# Fitting a nanobody around a helical tryptophan

A tryptophan on a helix is the landmark of this site on the target, a peptide ABC transporter substrate-binding protein from Cyanophyceae. The binder is a 115-residue nanobody with three binding loops, CDR1 to CDR3. All structures here, and all verdicts on whether a swap helps or hurts binding, are computed rather than measured.

Target sequence: MTKNIPPSSDDNNTPENPGRKPKKVKLILIGSPEKVWKTIIALYGLKYAYPNEWSTPDPTGKPDEIMTFLIRYFYVD

Starting nanobody: QLQLVESGGGLVQAGGSMRLSCAASRNIRRSILGWHRQAPGKQRELVAKIVDHITAYADSVKGRFTISRDNTKNTVYLQMNSLKVEDTAVYYCAAREFFSRFDYWGQGTQVTVSS

Predicted starting complex, target first:
Amino acid sequence: MTKNIPPSSDDNNTPENPGRKPKKVKLILIGSPEKVWKTIIALYGLKYAYPNEWSTPDPTGKPDEIMTFLIRYFYVD
Amino acid sequence: QLQLVESGGGLVQAGGSMRLSCAASRNIRRSILGWHRQAPGKQRELVAKIVDHITAYADSVKGRFTISRDNTKNTVYLQMNSLKVEDTAVYYCAAREFFSRFDYWGQGTQVTVSS
Repeated sequence: MTKNIPPSSDDNNTPENPGRKPKKVKLILIGSPEKVWKTIIALYGLKYAYPNEWSTPDPTGKPDEIMTFLIRYFYVD
Repeated sequence: QLQLVESGGGLVQAGGSMRLSCAASRNIRRSILGWHRQAPGKQRELVAKIVDHITAYADSVKGRFTISRDNTKNTVYLQMNSLKVEDTAVYYCAAREFFSRFDYWGQGTQVTVSS
């Protein structure tokens, strides 16, 4: 049985079904804003993720460098 | 502040064509750009979206409408062909600056398709 369980309303995306928990993968992009943007465009062109699925970018503390992430949930059989 | 101004709307006969323009007050690079429409008594719906060079369309307009952009003029276009009465709506230009997540909307332009 597979079911797409949406994340909770907060930033923690833990499903509430303990008997069948999905696994998650966190994809992190770090780089200059231009390069992060181009990478997001490339992934969208591959139909992997919509641009709006990525987190609001945060500075890393290094000059001209930001971080954004994407969480994917899936069931492993 | 980003301002968006639509133009090009008006009255057209069914089967006709019309091109909408949306002038942006500044650079629209790294923005998700789109056209939405709202018919009377209906919810606003996405018509077309462009992210860099990648376009997406509502099923109801695929093959008839084309979104495009001209970064040198900070302008987004919607070419509408084979117009139907059901395309009658106020059309809105929208932009989301990707990194700031701010959304900007134009005032809308009326498109009326007569049979």

Numbering runs sequentially along each chain, with no antibody scheme, and the landmark is target W37. Each mutant is made from the working design, the best so far, and compared with it.

## 1. R30Y

Does the nanobody bind the target better with R30Y?

Prediction: Yes, better. In CDR1, R30 forms a salt bridge with target E34 and rests against target W37. Tyrosine gives up the charge pairing but packs against both residues, suggesting that an aromatic ring suits this stretch of helix. R30Y joins the working design.

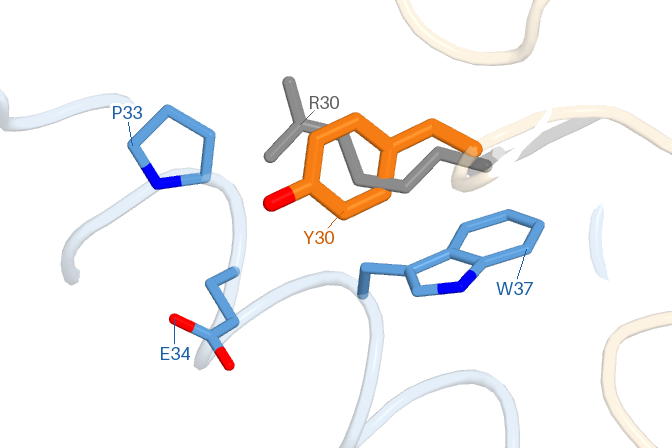
R30Y, with the old side chain in gray, the new one in orange, and target P33, E34 and W37 in blue. In every panel, a dashed line is a polar contact in that particular model; only those that persist from model to model count as bonds in the text.

## 2. F99L

Would the F99L mutant bind more weakly than the working design, or more strongly?

Prediction: Probably neither; the two are roughly equal. F99 in CDR3 meets target P33, P57 and I66, while leucine keeps only P57. The neighboring binder F98 picks up target V36 and I66, which may compensate, and binder R101 trades a backbone hydrogen bond at target S55 for one at N52. F99 stays.

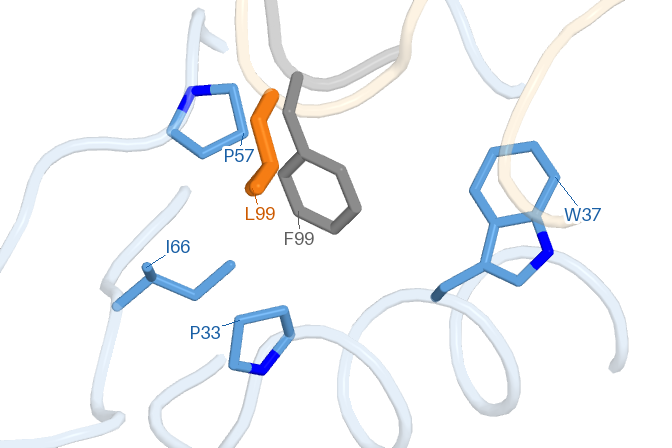
F99L beside target P33, W37, P57 and I66.

## 3. A56Q/F98L

After A56Q/F98L, does the nanobody bind more or less avidly?

Prediction: Less avidly, it seems. Leucine at CDR3 position 98 keeps target W37 and I40 but loses P57, and binder R101 loses its bond to target S55. Q56 in CDR2 only grazes target Y44. The missing ring is a plausible cause, though neither swap is tested alone. Both are dropped.

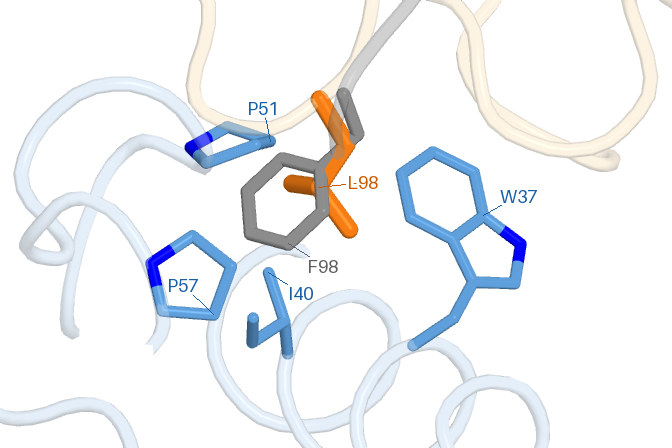
F98L among target W37, I40, P51 and P57.

## 4. Y30V/R96T

Does Y30V/R96T make the nanobody bind better?

Prediction: No, worse. V30 still meets target W37 but no longer E34, and T96 in CDR3 gives up the arginine's faint contact with target N52. Binder V51 also loses target I41. The shorter side chains may simply lack reach, and neither is kept.

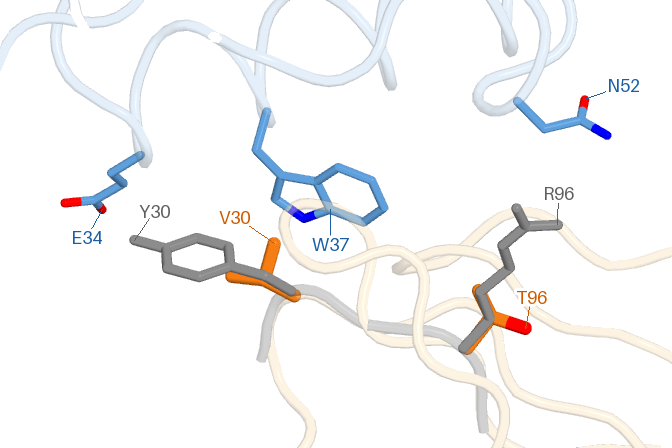
Y30V/R96T with target E34, W37 and N52.

## 5. Y30R/I54V

Would Y30R/I54V weaken binding or strengthen it?

Prediction: Weaken it greatly, most likely. In the working design, Y30 lies against target E34 and W37, and I54 in CDR2 against target Y44. The mutant cannot be placed reliably on the target. It amounts to the starting nanobody plus I54V, so trimming the isoleucine probably adds to the cost of losing the tyrosine. The working design stands.

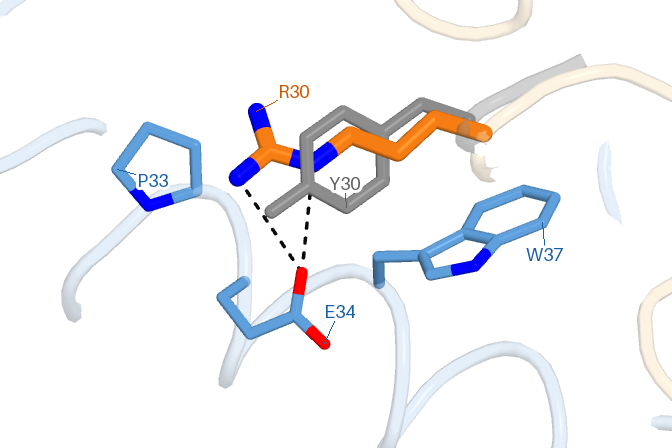
Y30R near target P33, E34 and W37.

## 6. V51L/F98M

With V51L/F98M, is binding more or less avid?

Prediction: Far less avid, it seems. V51 in CDR2 ordinarily nestles against target W37, I41 and Y44, and binder F98 against target W37, I40 and P57. No trustworthy arrangement emerges for the mutant. Both replacements are hydrophobic, which hints that shape matters as well as greasiness. The pair is discarded.

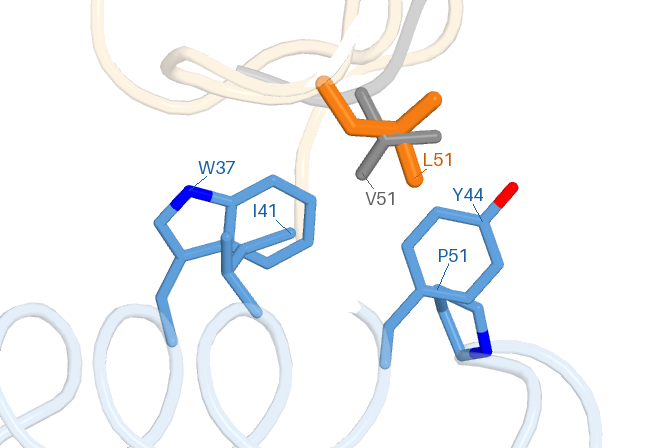
V51L among target W37, I41, Y44 and P51.

## 7. D52K/F98W

Does the nanobody bind better with D52K/F98W?

Prediction: No, much worse. One swap reverses the charge where CDR2 meets target I41, and the other enlarges the ring lying on target W37, I40 and P57. Either could disturb the fit, but the modelled complex is too uncertain to show how. Neither carries forward.

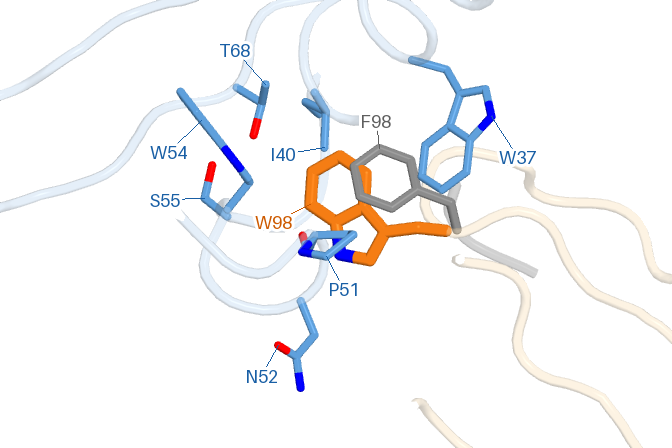
F98W with nearby target residues including W37, I40, P51 and W54.

## 8. V51L/D52L

Would the V51L/D52L mutant be a weaker or stronger binder than the working design?

Prediction: Much weaker, most likely. Binder V51 and D52 together cover target W37, I41 and Y44, and with two leucines the nanobody finds no convincing position. V51L also appears in mutant 6, so crowding against the helix is possible, but that swap is never isolated. V51 and D52 remain.

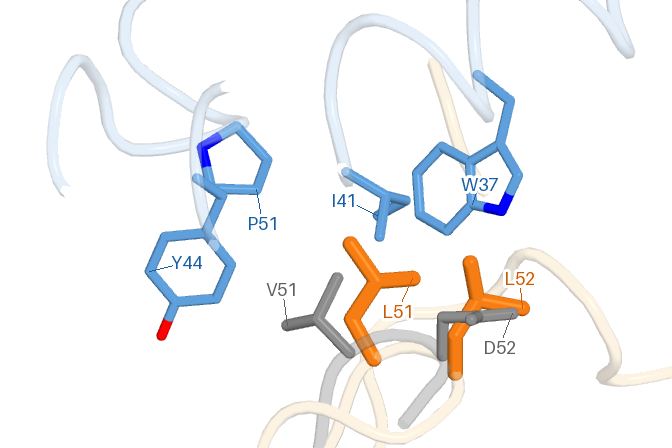
V51L/D52L laid onto the earlier design's pose, with target W37, I41, Y44 and P51.

## 9. S31W

After S31W, does the nanobody hold the target more or less avidly?

Prediction: Far less avidly, it seems. S31 in CDR1 only brushes target W37, yet tryptophan here leaves the nanobody without a dependable placement. Such a large ring may crowd or reshape the loop, even at a position that contributes little contact. The swap is dropped.

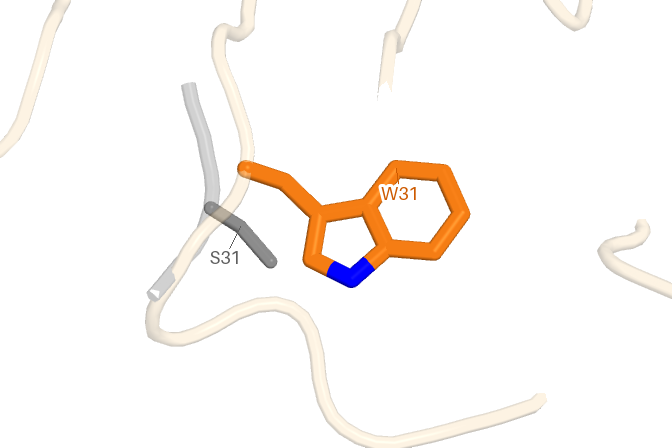
S31W, with no target residue close enough to be drawn.

## 10. F99Q/R101T

Is binding better with F99Q/R101T?

Prediction: No, far worse. Binder F99 covers target P33, P57 and I66, while R101, also in CDR3, hydrogen-bonds to the backbone of target W54 and S55 and leans on T56. The mutant's contacts cannot be read with confidence. Polar glutamine presumably suits the nonpolar patch poorly, and threonine lacks arginine's reach, but their effects cannot be separated. Both are set aside.

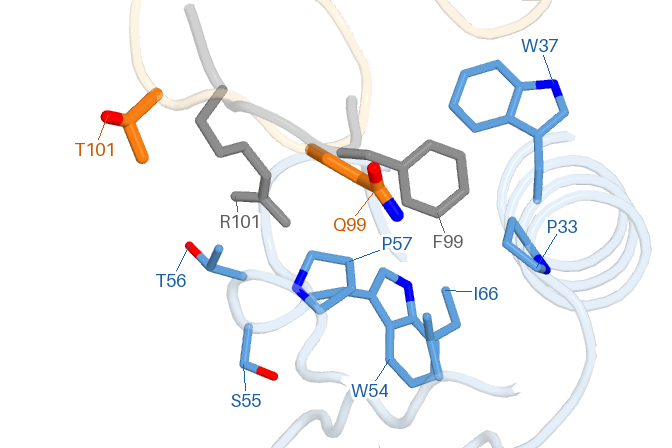
F99Q/R101T with target residues including P33, W54, S55, T56, P57 and I66.

## 11. I54W

Would I54W make binding weaker or stronger?

Prediction: Weaker, most likely. Tryptophan keeps the isoleucine's contact with target Y44 and adds G45. Elsewhere, binder I32 gains target P51 and binder F98 gains target W54, but binder V51 loses target W37 and I41. The bulky ring seems to win its contacts at the expense of more useful packing on the helix. I54 stays.

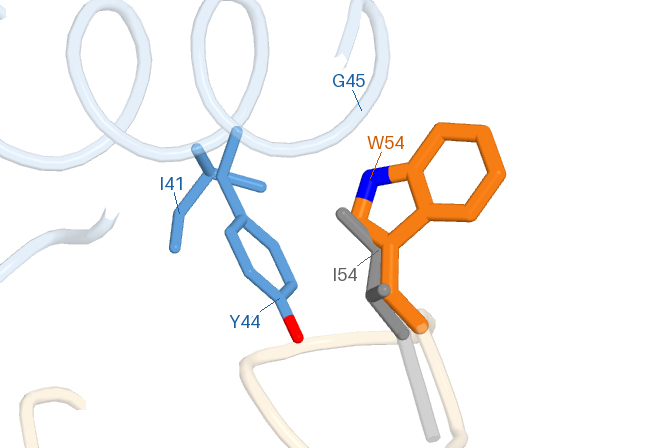
I54W beside target I41, Y44 and G45.

## 12. S31Y/I32V

Does the S31Y/I32V mutant bind more or less avidly?

Prediction: Less avidly, it seems. Y31 merely skims target W37, as serine does. Next to it in CDR1, V32 keeps a light touch on target P51 but loses N52, while binder V51 gains target P51. These small changes do not explain the result, although a cost for bulk at position 31 would agree with S31W. The working design is unchanged.

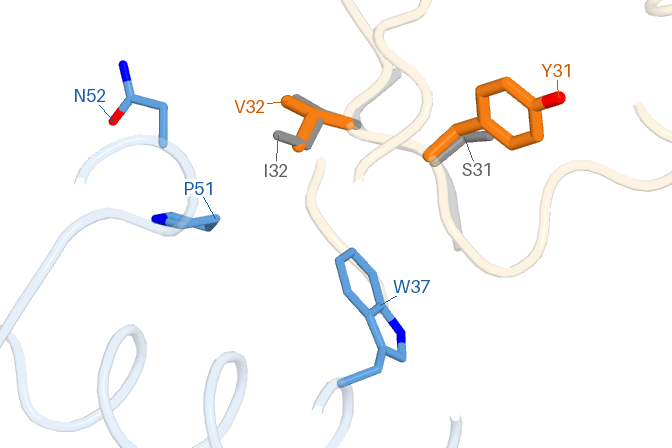
S31Y/I32V with target W37, P51 and N52.

## 13. S31N/R96W

Does the nanobody bind the target better with S31N/R96W?

Prediction: Yes, better. Where R96 hardly reaches target N52, W96 packs against target T2, P51 and N52. N31, like serine, only grazes target W37. Binder Y30 gains target P33, and binder I32 and V51 gain target P51, while V51 loses target I41 and binder R101 its bond to target S55. The broad ring is a plausible source of the gain, but neither swap is tested alone. Both enter the working design.

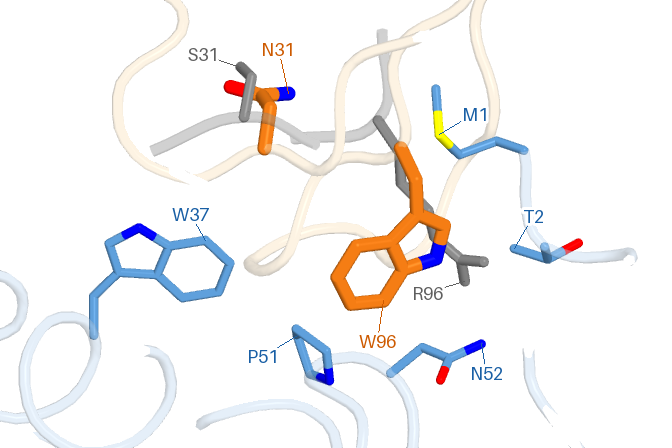
S31N/R96W with target M1, T2, W37, P51 and N52.

## 14. D52I

Would the D52I mutant bind more weakly or more strongly than the working design?

Prediction: Much more weakly, most likely. Isoleucine rests on target I41 just as aspartate does. Binder V51 exchanges target P51 for I41, binder F98 loses target T68, and binder Y30 gains a hydrogen bond to the backbone of target E34. The contacts do not account for so large a drop; perhaps aspartate helps CDR2 hold its shape. D52 is retained.

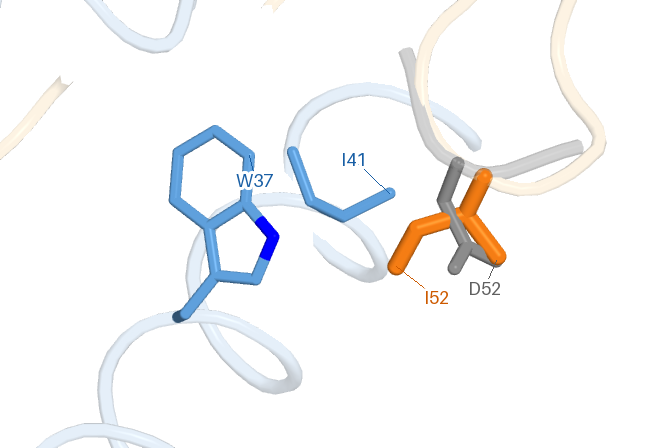
D52I beside target W37 and I41.

## 15. I32V/E97D

After I32V/E97D, does the nanobody bind more or less avidly?

Prediction: More avidly, it seems. Each side chain loses one carbon. V32 keeps target P51 and lets go of target M1, while CDR3 position 97 has no lasting target contact before or after. The contacts leave the gain unexplained, and since I32V is also part of mutant 12, predicted to be weaker, it cannot simply take the credit. Both swaps carry forward.

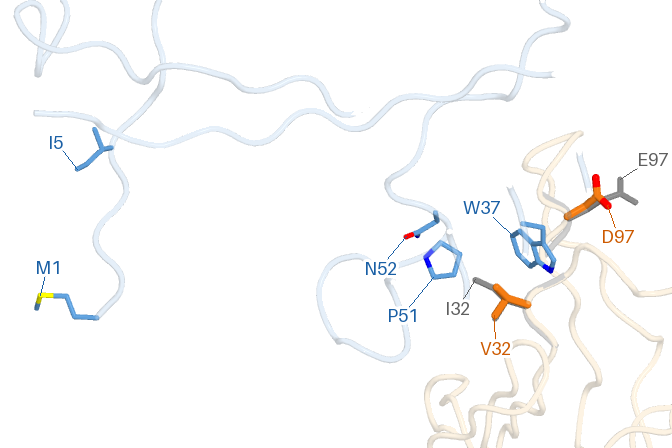
I32V/E97D with target M1, I5, W37, P51 and N52.

## 16. R29K/A56D

Does R29K/A56D improve binding?

Prediction: No, it is about the same. K29 in CDR1 preserves its backbone hydrogen bond to target W37 and adds packing and a salt bridge with target E34. D56 loses alanine's slight contact with target Y44. Salt bridges must repay the cost of pulling charges from water, which may be why this one brings no evident benefit. Neither swap is adopted.

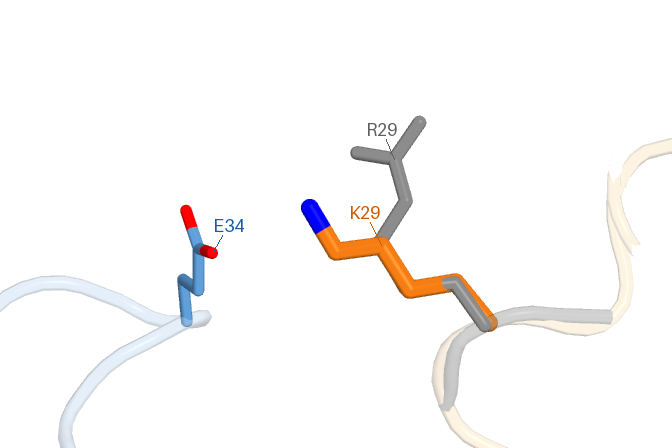
R29K beside target E34.

## 17. F99G

Would F99G leave binding weaker or stronger?

Prediction: Far weaker, most likely. The ring's packing against target P33, P57 and I66 gives way to glancing contacts with T56 and P57. Binder V51 also loses target P51, and binder W96 loses target W37. Since leucine is tolerated in mutant 2, this position appears to need hydrophobic bulk, and glycine may loosen the loop as well. F99 stays.

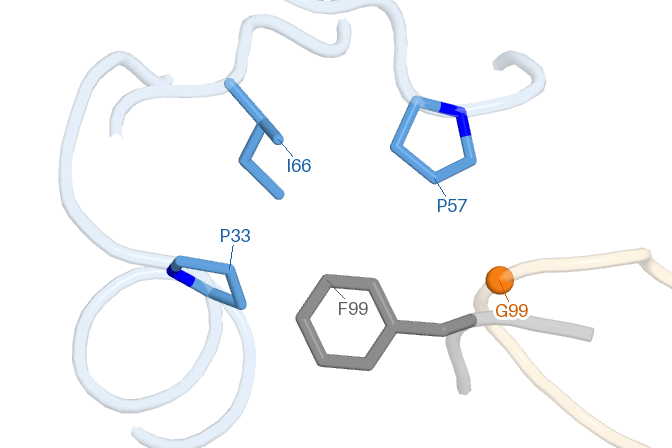
F99G with target P33, P57 and I66.

## 18. A56D/F102K

With A56D/F102K, does the nanobody bind more or less avidly?

Prediction: Apparently neither; binding looks unchanged. D56 again gives up a marginal contact with target Y44, and CDR3 position 102 makes no persistent contact as either residue. Binder V51 loses target P51. Both swapped positions seem peripheral enough to accept a charge, and the working design stays as it is.

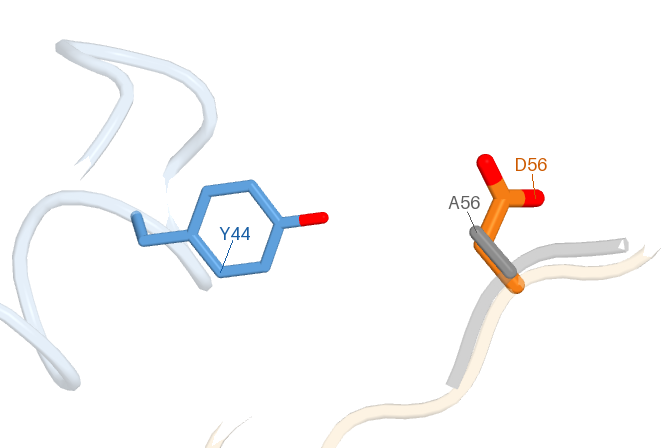
A56D near target Y44.

## Which design comes out best?

The best is mutant 15, which carries R30Y/S31N/I32V/R96W/E97D. It is predicted to bind far better than the starting nanobody, and its interface is modelled with confidence.

Final sequence: QLQLVESGGGLVQAGGSMRLSCAASRNIRYNVLGWHRQAPGKQRELVAKIVDHITAYADSVKGRFTISRDNTKNTVYLQMNSLKVEDTAVYYCAAWDFFSRFDYWGQGTQVTVSS

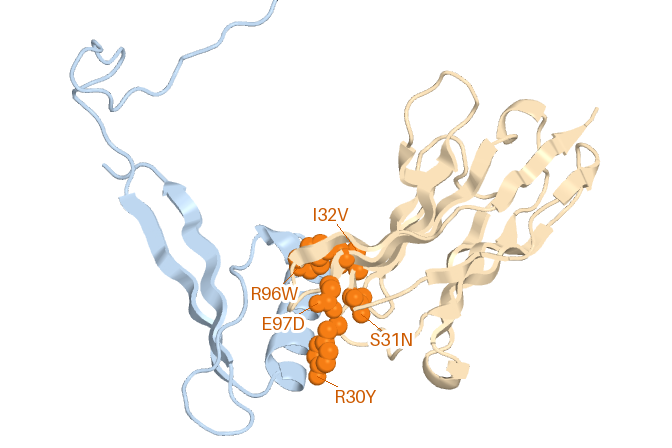
The whole final complex, with the target in pale blue, the binder in pale orange, and side chains that differ from the start as orange spheres.

## What does this target want from a binder?

The predictions favor aromatic side chains gathered around target W37. Binder Y30, W96 and F98 all touch it, and each reaches further across the target: Y30 to P33 and E34, W96 to P51 and N52, and F98 to V36, I40, P57 and T68. Binder position 99 calls for a sizable hydrophobic residue, phenylalanine or leucine, against target P57, while the long side chain of binder R101 supplies hydrogen bonds to the target backbone.

Elsewhere, the predictions favor modest size. Binder V51 and I54 fit against target Y44, binder D52 against target I41, and binder V32 against target P51, with a small polar residue at binder position 31. Binder positions 29, 56 and 102 tolerate the charged residues tried, with no predicted gain.

The clearest things to avoid are tryptophan at binder position 31 or 54, isoleucine at 52, and glycine at 99. Mutants that replace binder V51, F98 or R101 are also predicted to bind worse, though each carries a second swap. Added contacts are no guarantee of a better design, especially when they displace packing already in place.